Interviewer: The target is alpha-soluble NSF attachment protein from Platyhelminthes.

Target sequence: MDENERKAREFLEKAQKKIKGRIFIFYILRAGKSSMDNKLLRYGAKEHLTKAVICNFLIDTINGQKALQTYEEAYPLFADSRECTLLKKISEALNHESVEGFTAAVAEYDSITRLEPWTTEMLLKLKKTIADEEDIT

Starting minibinder sequence: SNQAKIDSILSQIIDILILMVDENPEATKAELLKKVLADKVLRDLVAQRLGAMGKPQTPENIREELSWDFSITWDIEKKMSQ

A model of the two together, with the target as the first chain:
């Protein structure tokens, strides 16, 4: 009852995660393309791509760099954006372990376009991964 | 072109990509991307979707779009397996 029931519940939970993941992939890919084709939603698409790159950087610097390169190559409107420019400067700062470069890049972007609180928090966490600062999070 | 056709093609691309990720658990993202970009069925489906969207079906556009579809699929599948 017990062990077999537990294994069945674990299998169902994993299957539900796979179904949610597939739906999420479809929605992201469909919505992303729709946002790029719809001028009203173009801002939101750039923000979602920006957040996706930042999340990848927080997991692994190399994965963040690959995601940034992929998005830049796949979406010319993102490639020309101030958001893409910020992320490229962040990538360079991470490679050179430069807290100063990181801070300057964020300050330059924020001086024209105010960062969302979530984005600011995640960028602060990312900056703390550079060896120049204590990890206080 | 019509949205239902575009969405149906996307669903097929996603299903093939998910299968390739699941069948290659030891491959790195870069190794699997090479396999994905060489897959003729995926390239044909991406070309069809681009065409239905009114976009040029050049080899470069196909490569760029397929790379994006794969990157999102791989990231989500790896996160959901945790």
């Amino acid at each position: 009852m017990d062990e077999n029931e537990r294994k069945a519940r674990e299998f169902l939970e994993k299957a539900q995660k796979k179904i949610k993941g597939r739906i999420f992939i479809f929605y992201i890919l469909r919505a992303g393309k729709s946002s790029m084709d719809n001028k009203l939603l173009r801002y939101g698409a750039k923000e979602h791509l920006t957040k996706a790159v930042i999340c990848n950087f927080l997991i692994d610097t190399i994965n963040g760099q690959k995601a940034l390169q992929t998005y830049e190559e796949a979406y010319p409107l993102f490639a020309d954006s101030r958001e893409c420019t910020l992320l490229k400067k962040i990538s360079e700062a991470l490679n050179h372990e430069s807290v100063e470069g990181f801070t300057a890049a964020v300050a330059e972007y924020d001086s024209i376009t105010r960062l969302e609180p979530w984005t600011t928090e995640m960028l602060l966490k990312l900056k703390k991964t550079i060896a120049d600062e204590e990890d206080i999070t | 072109s019509n949205q239902a056709k575009i969405d149906s093609i996307l669903s097929q691309i996603i299903d093939i990509l998910i299968l390739m990720v699941d069948e290659n658990p030891e491959a790195t993202k870069a190794e699997l991307l090479k396999k994905v970009l060489a897959d003729k069925v995926l390239r044909d489906l991406v070309a069809q979707r681009l065409g239905a969207m009114g976009k040029p079906q050049t080899p470069e556009n196909i490569r760029e779009e397929l790379s994006w579809d794969f990157s999102i699929t791989w990231d989500i599948e790896k996160k959901m397996s945790q």

All structures and binding outcomes here come from computation, not measurement.

Interviewer: Round 1 changes the binder's I to T at position 14, E to Q at 65 and Q to S at 82. I14, in helix 1, lies against target I25, F26 and L29, E65 has no stable partner, and Q82 grazes target K17. What happens?

Designer: The edits are expected to reduce affinity, and the variant cannot be placed reliably. Smaller, more polar threonine probably covers that hydrophobic patch poorly, though the edits aren't separated. The starting design remains the baseline.

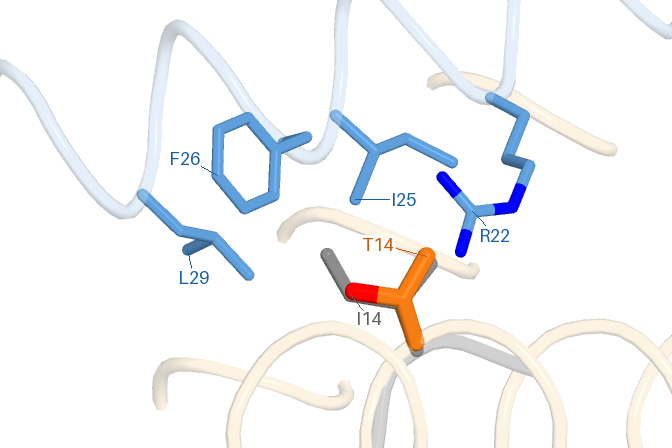
I to T at position 14 near target I25, F26 and L29, with the old side chain gray, the new one orange and target residues blue. The close-ups each come from a single predicted structure, whose polar contacts are dashed; only those that persist from model to model count as bonds in the text.

Interviewer: Round 2 tries L to S at position 10 and I to E at 14. L10, a turn from I14, touches target F26, L29 and R30.

Designer: This pair is expected to reduce affinity, with no dependable binding arrangement. Serine offers little nonpolar surface and glutamate is costly to bury, so either could spoil the hydrophobic contact.

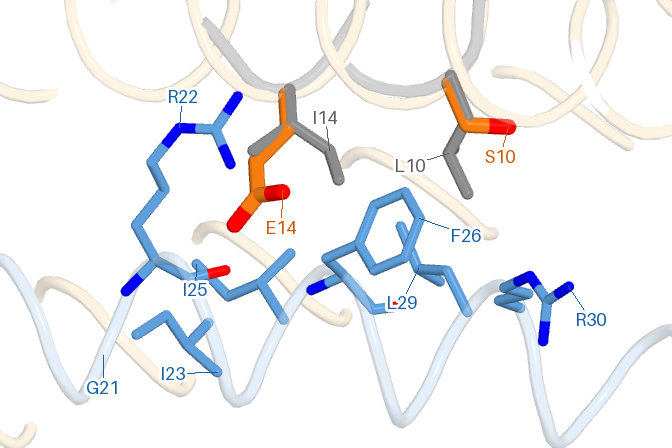
L to S at position 10 and I to E at 14, with target I25, F26, L29 and R30.

Interviewer: Round 3 has I to K at position 14, facing that same patch, and E to D at 64, a helix 4 site with no regular contact.

Designer: Reduced affinity is expected, and the placement is uncertain. Lysine has a long carbon chain, but its charged tip probably suits this patch poorly.

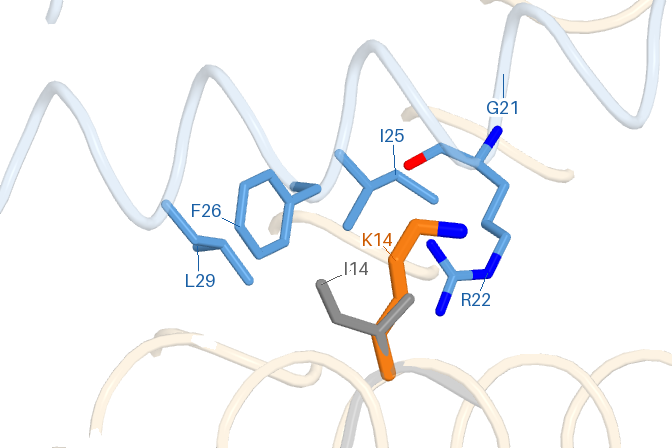
I to K at position 14 beside target R22, I25, F26 and L29.

Interviewer: What about L to I at position 10 with D to Q at 15, in round 4? L10 meets target F26, L29 and R30, while D15 forms a salt bridge with target R22.

Designer: They are expected to reduce affinity, and no trustworthy complex emerges. Neutral glutamine cannot keep a salt bridge, and isoleucine branches closer to the backbone than leucine, so lost charge or altered shape could be responsible.

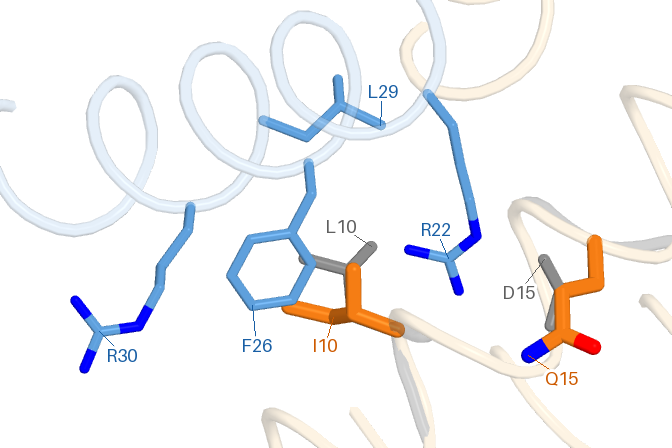
L to I at position 10 and D to Q at 15, with target R22, F26, L29 and R30.

Interviewer: Round 5 brings D to Q at position 7, S to N at 11 and K to A at 79. D7 touches target F26 and pairs with target R30, S11 brushes target R22 and F26, and K79 has no lasting contact.

Designer: The expected effect is reduced affinity, without a reliable model of the complex. Removing the charge opposite R30 is a plausible cause. The baseline is still the starting design.

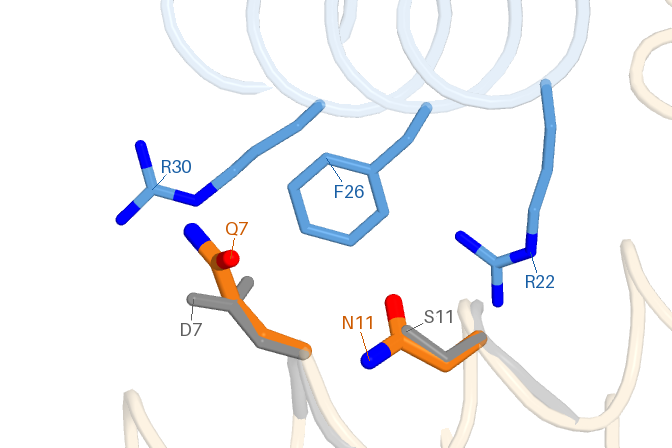
D to Q at position 7 and S to N at 11, near target R22, F26 and R30.

Interviewer: Round 6 makes K to E at position 55, D to M at 69 and E to M at 77. K55 is a loop residue without a partner. In helix 4, D69 sits against target L29 and E77 forms a salt bridge with target K18.

Designer: This set is expected to enhance affinity and becomes the baseline. M69 keeps the L29 contact, M77 meets target I25, and binder W68 gains target G32, while E55 stays unengaged. Flexible, nonpolar methionines may suit this hydrophobic surface better than acids, even at the price of a salt bridge, but no edit can be credited alone.

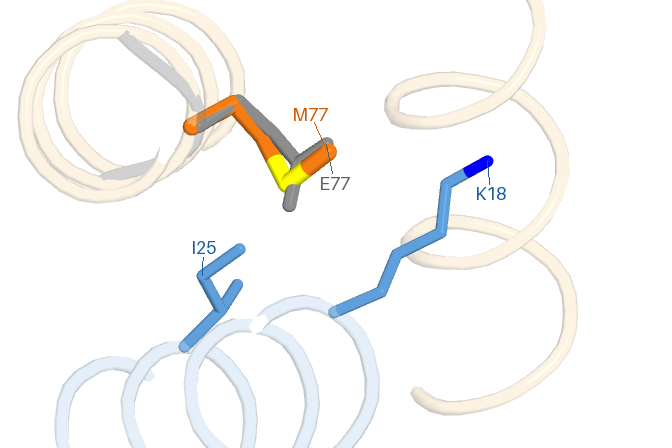
E to M at position 77 with target K18 and I25.

Interviewer: In round 7 we have D to L at position 15, T to V at 73 and Q to Y at 82. D15 pairs with target R22, helix 4's T73 touches target I25, and Q82 skims target K17.

Designer: These are expected to reduce affinity sharply, leaving the binder's position unresolved. Leucine cannot balance the arginine's charge, and valine lacks threonine's hydroxyl. Either might matter, as might the bulkier terminus.

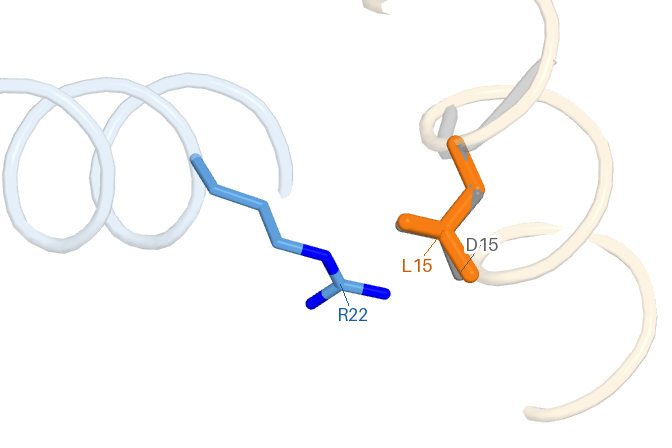
D to L at position 15 opposite target R22.

Interviewer: Round 8 combines M to D at position 53, E to Q at 64 and T to W at 73. Of these, only T73 has a consistent partner, target I25.

Designer: A large reduction in affinity is expected, with no credible docking. Tryptophan may crowd the spot, but valine was also part of a loss, so bulk may not be the whole explanation.

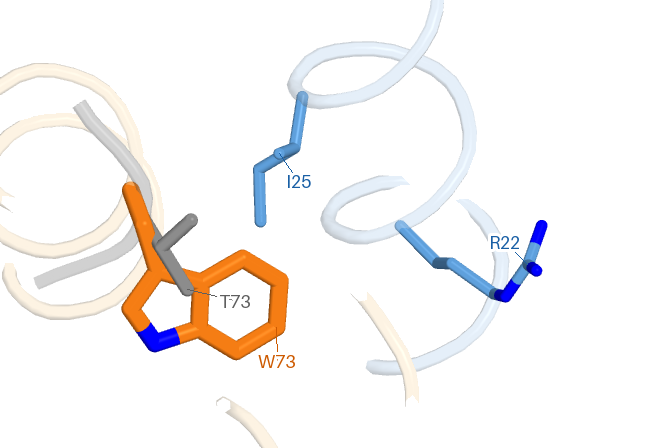
T to W at position 73 near target R22 and I25.

Interviewer: Round 9 is D to N at position 7, E to Y at 55 and E to K at 65. D7 engages target F26 and R30, and neither glutamate holds a contact.

Designer: The combination is expected to reduce affinity. N7 keeps F26 but loses R30, Y55 finds no partner, and K65 just reaches target M36. Asparagine is about the size of aspartate, which points tentatively to the missing charge.

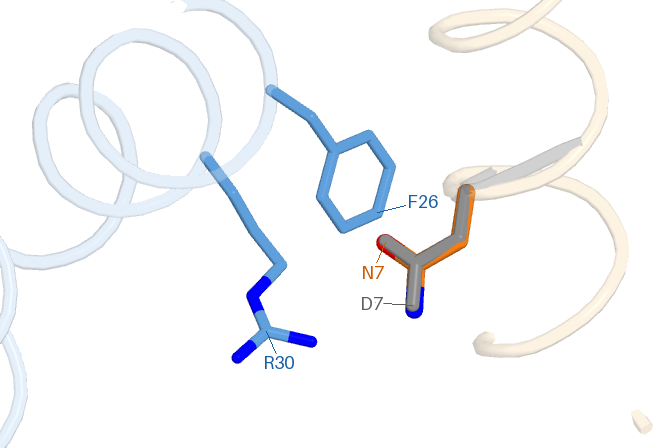
D to N at position 7 with target F26 and R30.

Interviewer: Round 10 changes Q to E at position 3 and W to Y at 74. Q3, early in helix 1, grazes target R30, and W74 has no persistent contact.

Designer: Enhanced affinity is expected, so both edits enter the baseline. E3 forms a salt bridge with R30, and Y74 stays unengaged. Binder M53 gains target L40, while binder I72 and I76 lose target I28 and F24, respectively. The added charge pairing may help, but it isn't isolated.

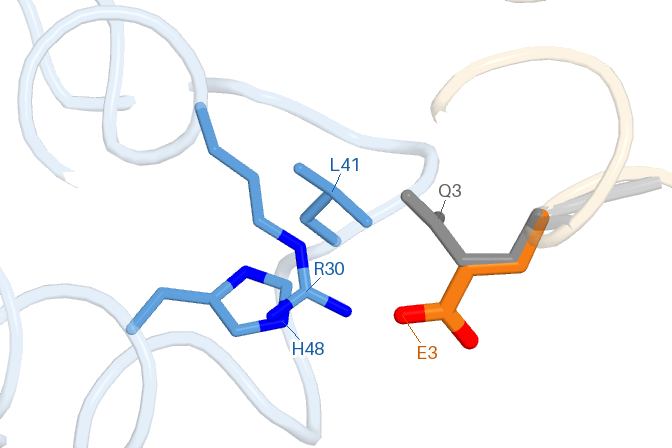
Q to E at position 3 with target R30, L41 and H48.

Interviewer: Round 11 is a single edit, A to I at position 52, where the helix 3 alanine has no stable partner.

Designer: Affinity is expected to stay about the same. I52 only brushes target L40, probably too lightly to matter, and the baseline keeps alanine.

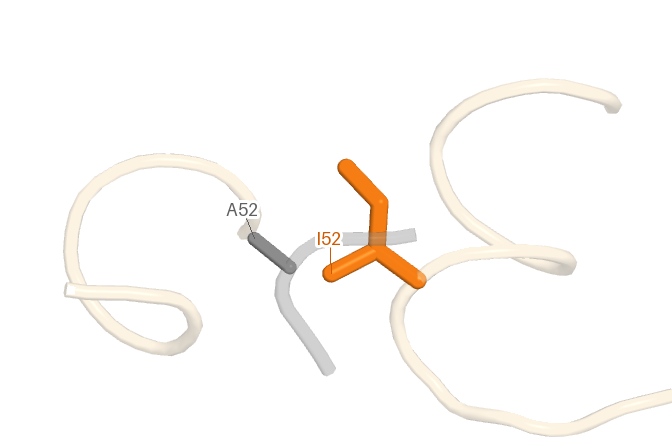
A to I at position 52, with no target residue close enough to draw.

Interviewer: Round 12 repeats A to I at position 52, adding A to M at 27, in a loop, and V to T at 41, in helix 3. None of the old residues holds on to the target.

Designer: Together they are expected to enhance affinity, and they join the baseline. None makes a lasting contact, and binder M53 loses target L40, so the contacts don't explain the gain. Since I52 alone changed little, the other edits or the combination presumably matter.

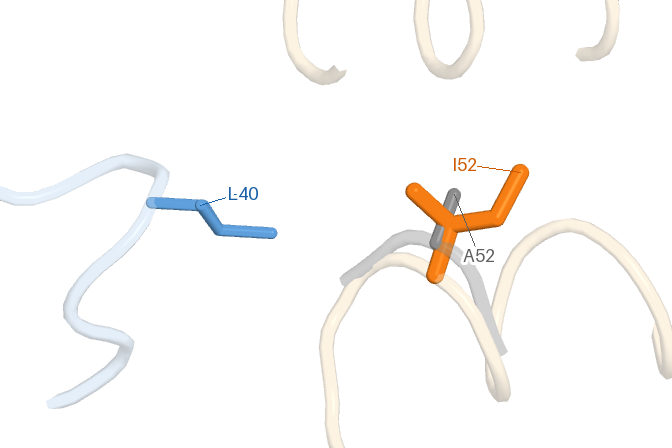
A to I at position 52 near target L40.

Interviewer: Round 13 tries W to S at position 68. That helix 4 tryptophan now rests against target L29, G32 and K33.

Designer: This edit is expected to enhance affinity and is carried forward. S68 has no regular partner, but binder R49 gains a hydrogen bond to target S35, and binder M53 settles against target S34 and N38. Removing the large ring may let helix 3 approach more closely. A residue can touch the target and still be in the way.

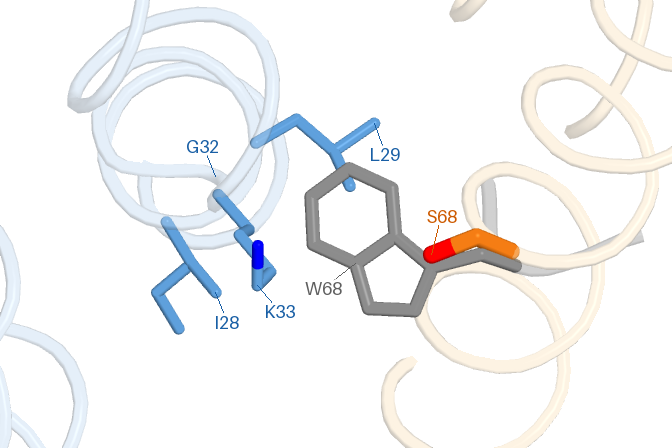
W to S at position 68 with target I28, L29, G32 and K33.

Interviewer: Round 14 has D to F at position 7, I to R at 14 and E to D at 55. D7 meets target F26 and R30, I14 covers target I25, F26 and L29, and E55 now hydrogen-bonds to target N38.

Designer: They are expected to reduce affinity greatly, and the complex is uncertain. Phenylalanine cannot form the salt bridge, arginine brings charge to the hydrophobic patch, and shorter aspartate may miss N38. Any of these could contribute.

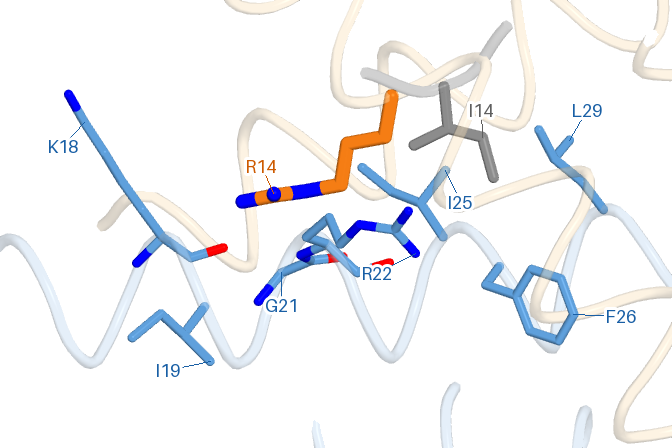
I to R at position 14 among target R22, I25, F26 and L29.

Interviewer: Round 15 pairs L to V at position 10 with T to I at 73. L10 contacts target F26, L29 and R30, and T73 contacts target I25.

Designer: A steep reduction in affinity is expected, with no reliable placement. Both replacements are nonpolar, so hydrophobicity alone seems insufficient. Valine may lack leucine's reach, and position 73 may favor threonine's particular size and polarity.

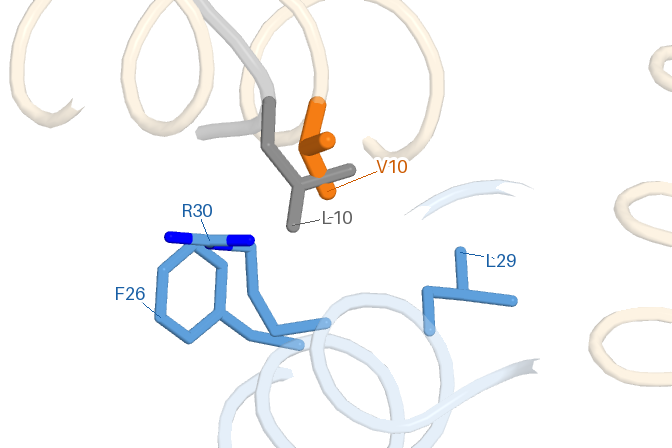
L to V at position 10 with target F26, L29 and R30.

Interviewer: Round 16 makes L to W at position 10, at that same site, and M to I at 53. M53 now touches target S34, N38 and L41, with a backbone hydrogen bond to N38.

Designer: The pair is expected to reduce affinity substantially, and the docking is unresolved. Smaller and larger residues at 10 have now both accompanied losses, suggesting a need for leucine's shape. Branched isoleucine may also fit less well than flexible methionine.

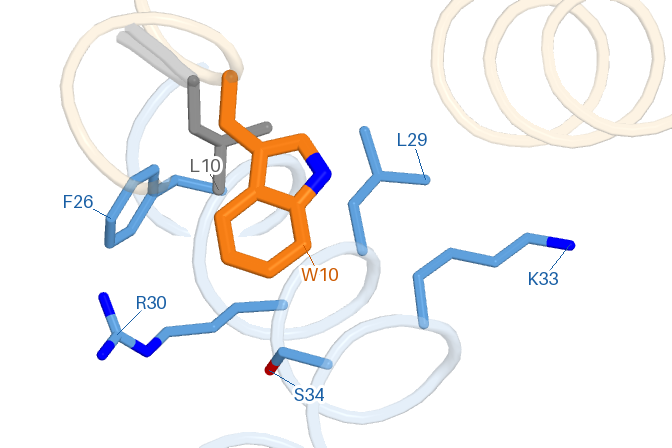
L to W at position 10 near target F26, L29, R30, K33 and S34.

Interviewer: Round 17 is E to A at position 3. In this baseline, E3 lies against target L41.

Designer: Essentially unchanged affinity is expected. Alanine loses the contact, suggesting that E3 contributes little in this design, whatever it did earlier. The baseline keeps E3.

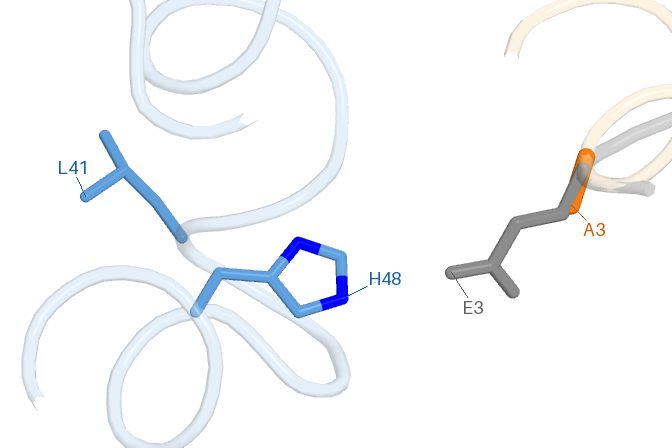
E to A at position 3 with target L41 and H48.

Interviewer: Round 18 changes I to T at position 6, L to I at 10 and R to F at 49. I6 grazes target L40 and L41, L10 meets target F26, L29 and R30, and R49 hydrogen-bonds to target S35.

Designer: These edits are expected to reduce affinity markedly. T6 touches target R30, I10 keeps leucine's partners, and F49 lies against target S34 without the hydrogen bond. Binder M53 loses its packing against target N38, while binder I72 and M80 gain target I28 and K20, respectively. Weakened helix 3 contacts or a poorer fit at 10 may outweigh those gains.

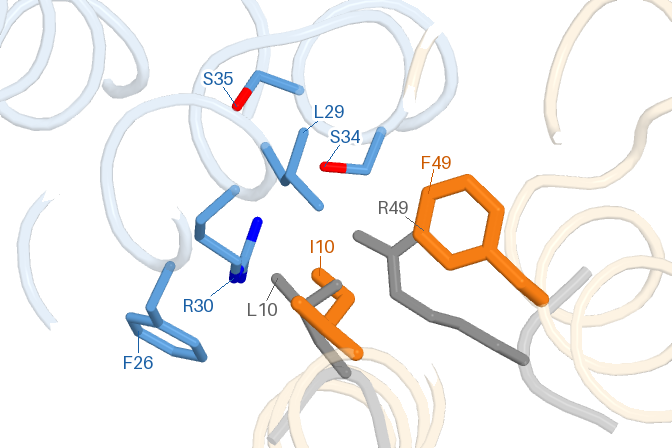
L to I at position 10 and R to F at 49, with target F26, L29, R30, S34 and S35.

Interviewer: Which design comes out best?

Designer: The round 13 design, carrying the edits from rounds 6, 10, 12 and 13. It has a confidently modelled interface and far higher expected affinity than the start.

Final sequence: SNEAKIDSILSQIIDILILMVDENPEMTKAELLKKVLADKTLRDLVAQRLGIMGEPQTPENIREELSSMFSITYDIMKKMSQ

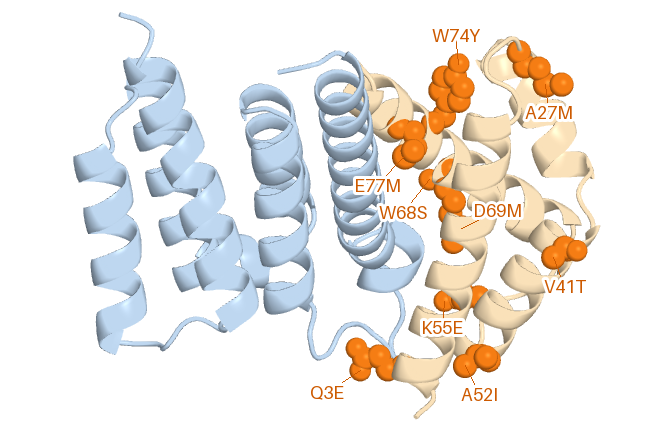
The final complex, with the target pale blue, the binder pale orange and side chains that differ from the start as orange spheres.

Interviewer: What does this target want from a binder?

Designer: The predictions favor nonpolar cover over target I25, F26 and L29, supplied by binder L10, I14 and I18 in helix 1 and M69, I72, I76 and M77 in helix 4, with threonine kept at 73. Around that core, they favor acids at binder positions 7, 15 and 22, facing target R30, R22 and K18. The modelled interface extends through binder R49, M53, E55 and E65 to target S34, S35 and N38, and binder K79 pairs with target D60. Small serine is preferred to tryptophan at binder position 68.

The predictions argue against polar or charged residues at binder position 14, reshaping 10 or 73, and removing the charge at 7 or 15. Those warnings come from combined edits, so each position's share remains an inference.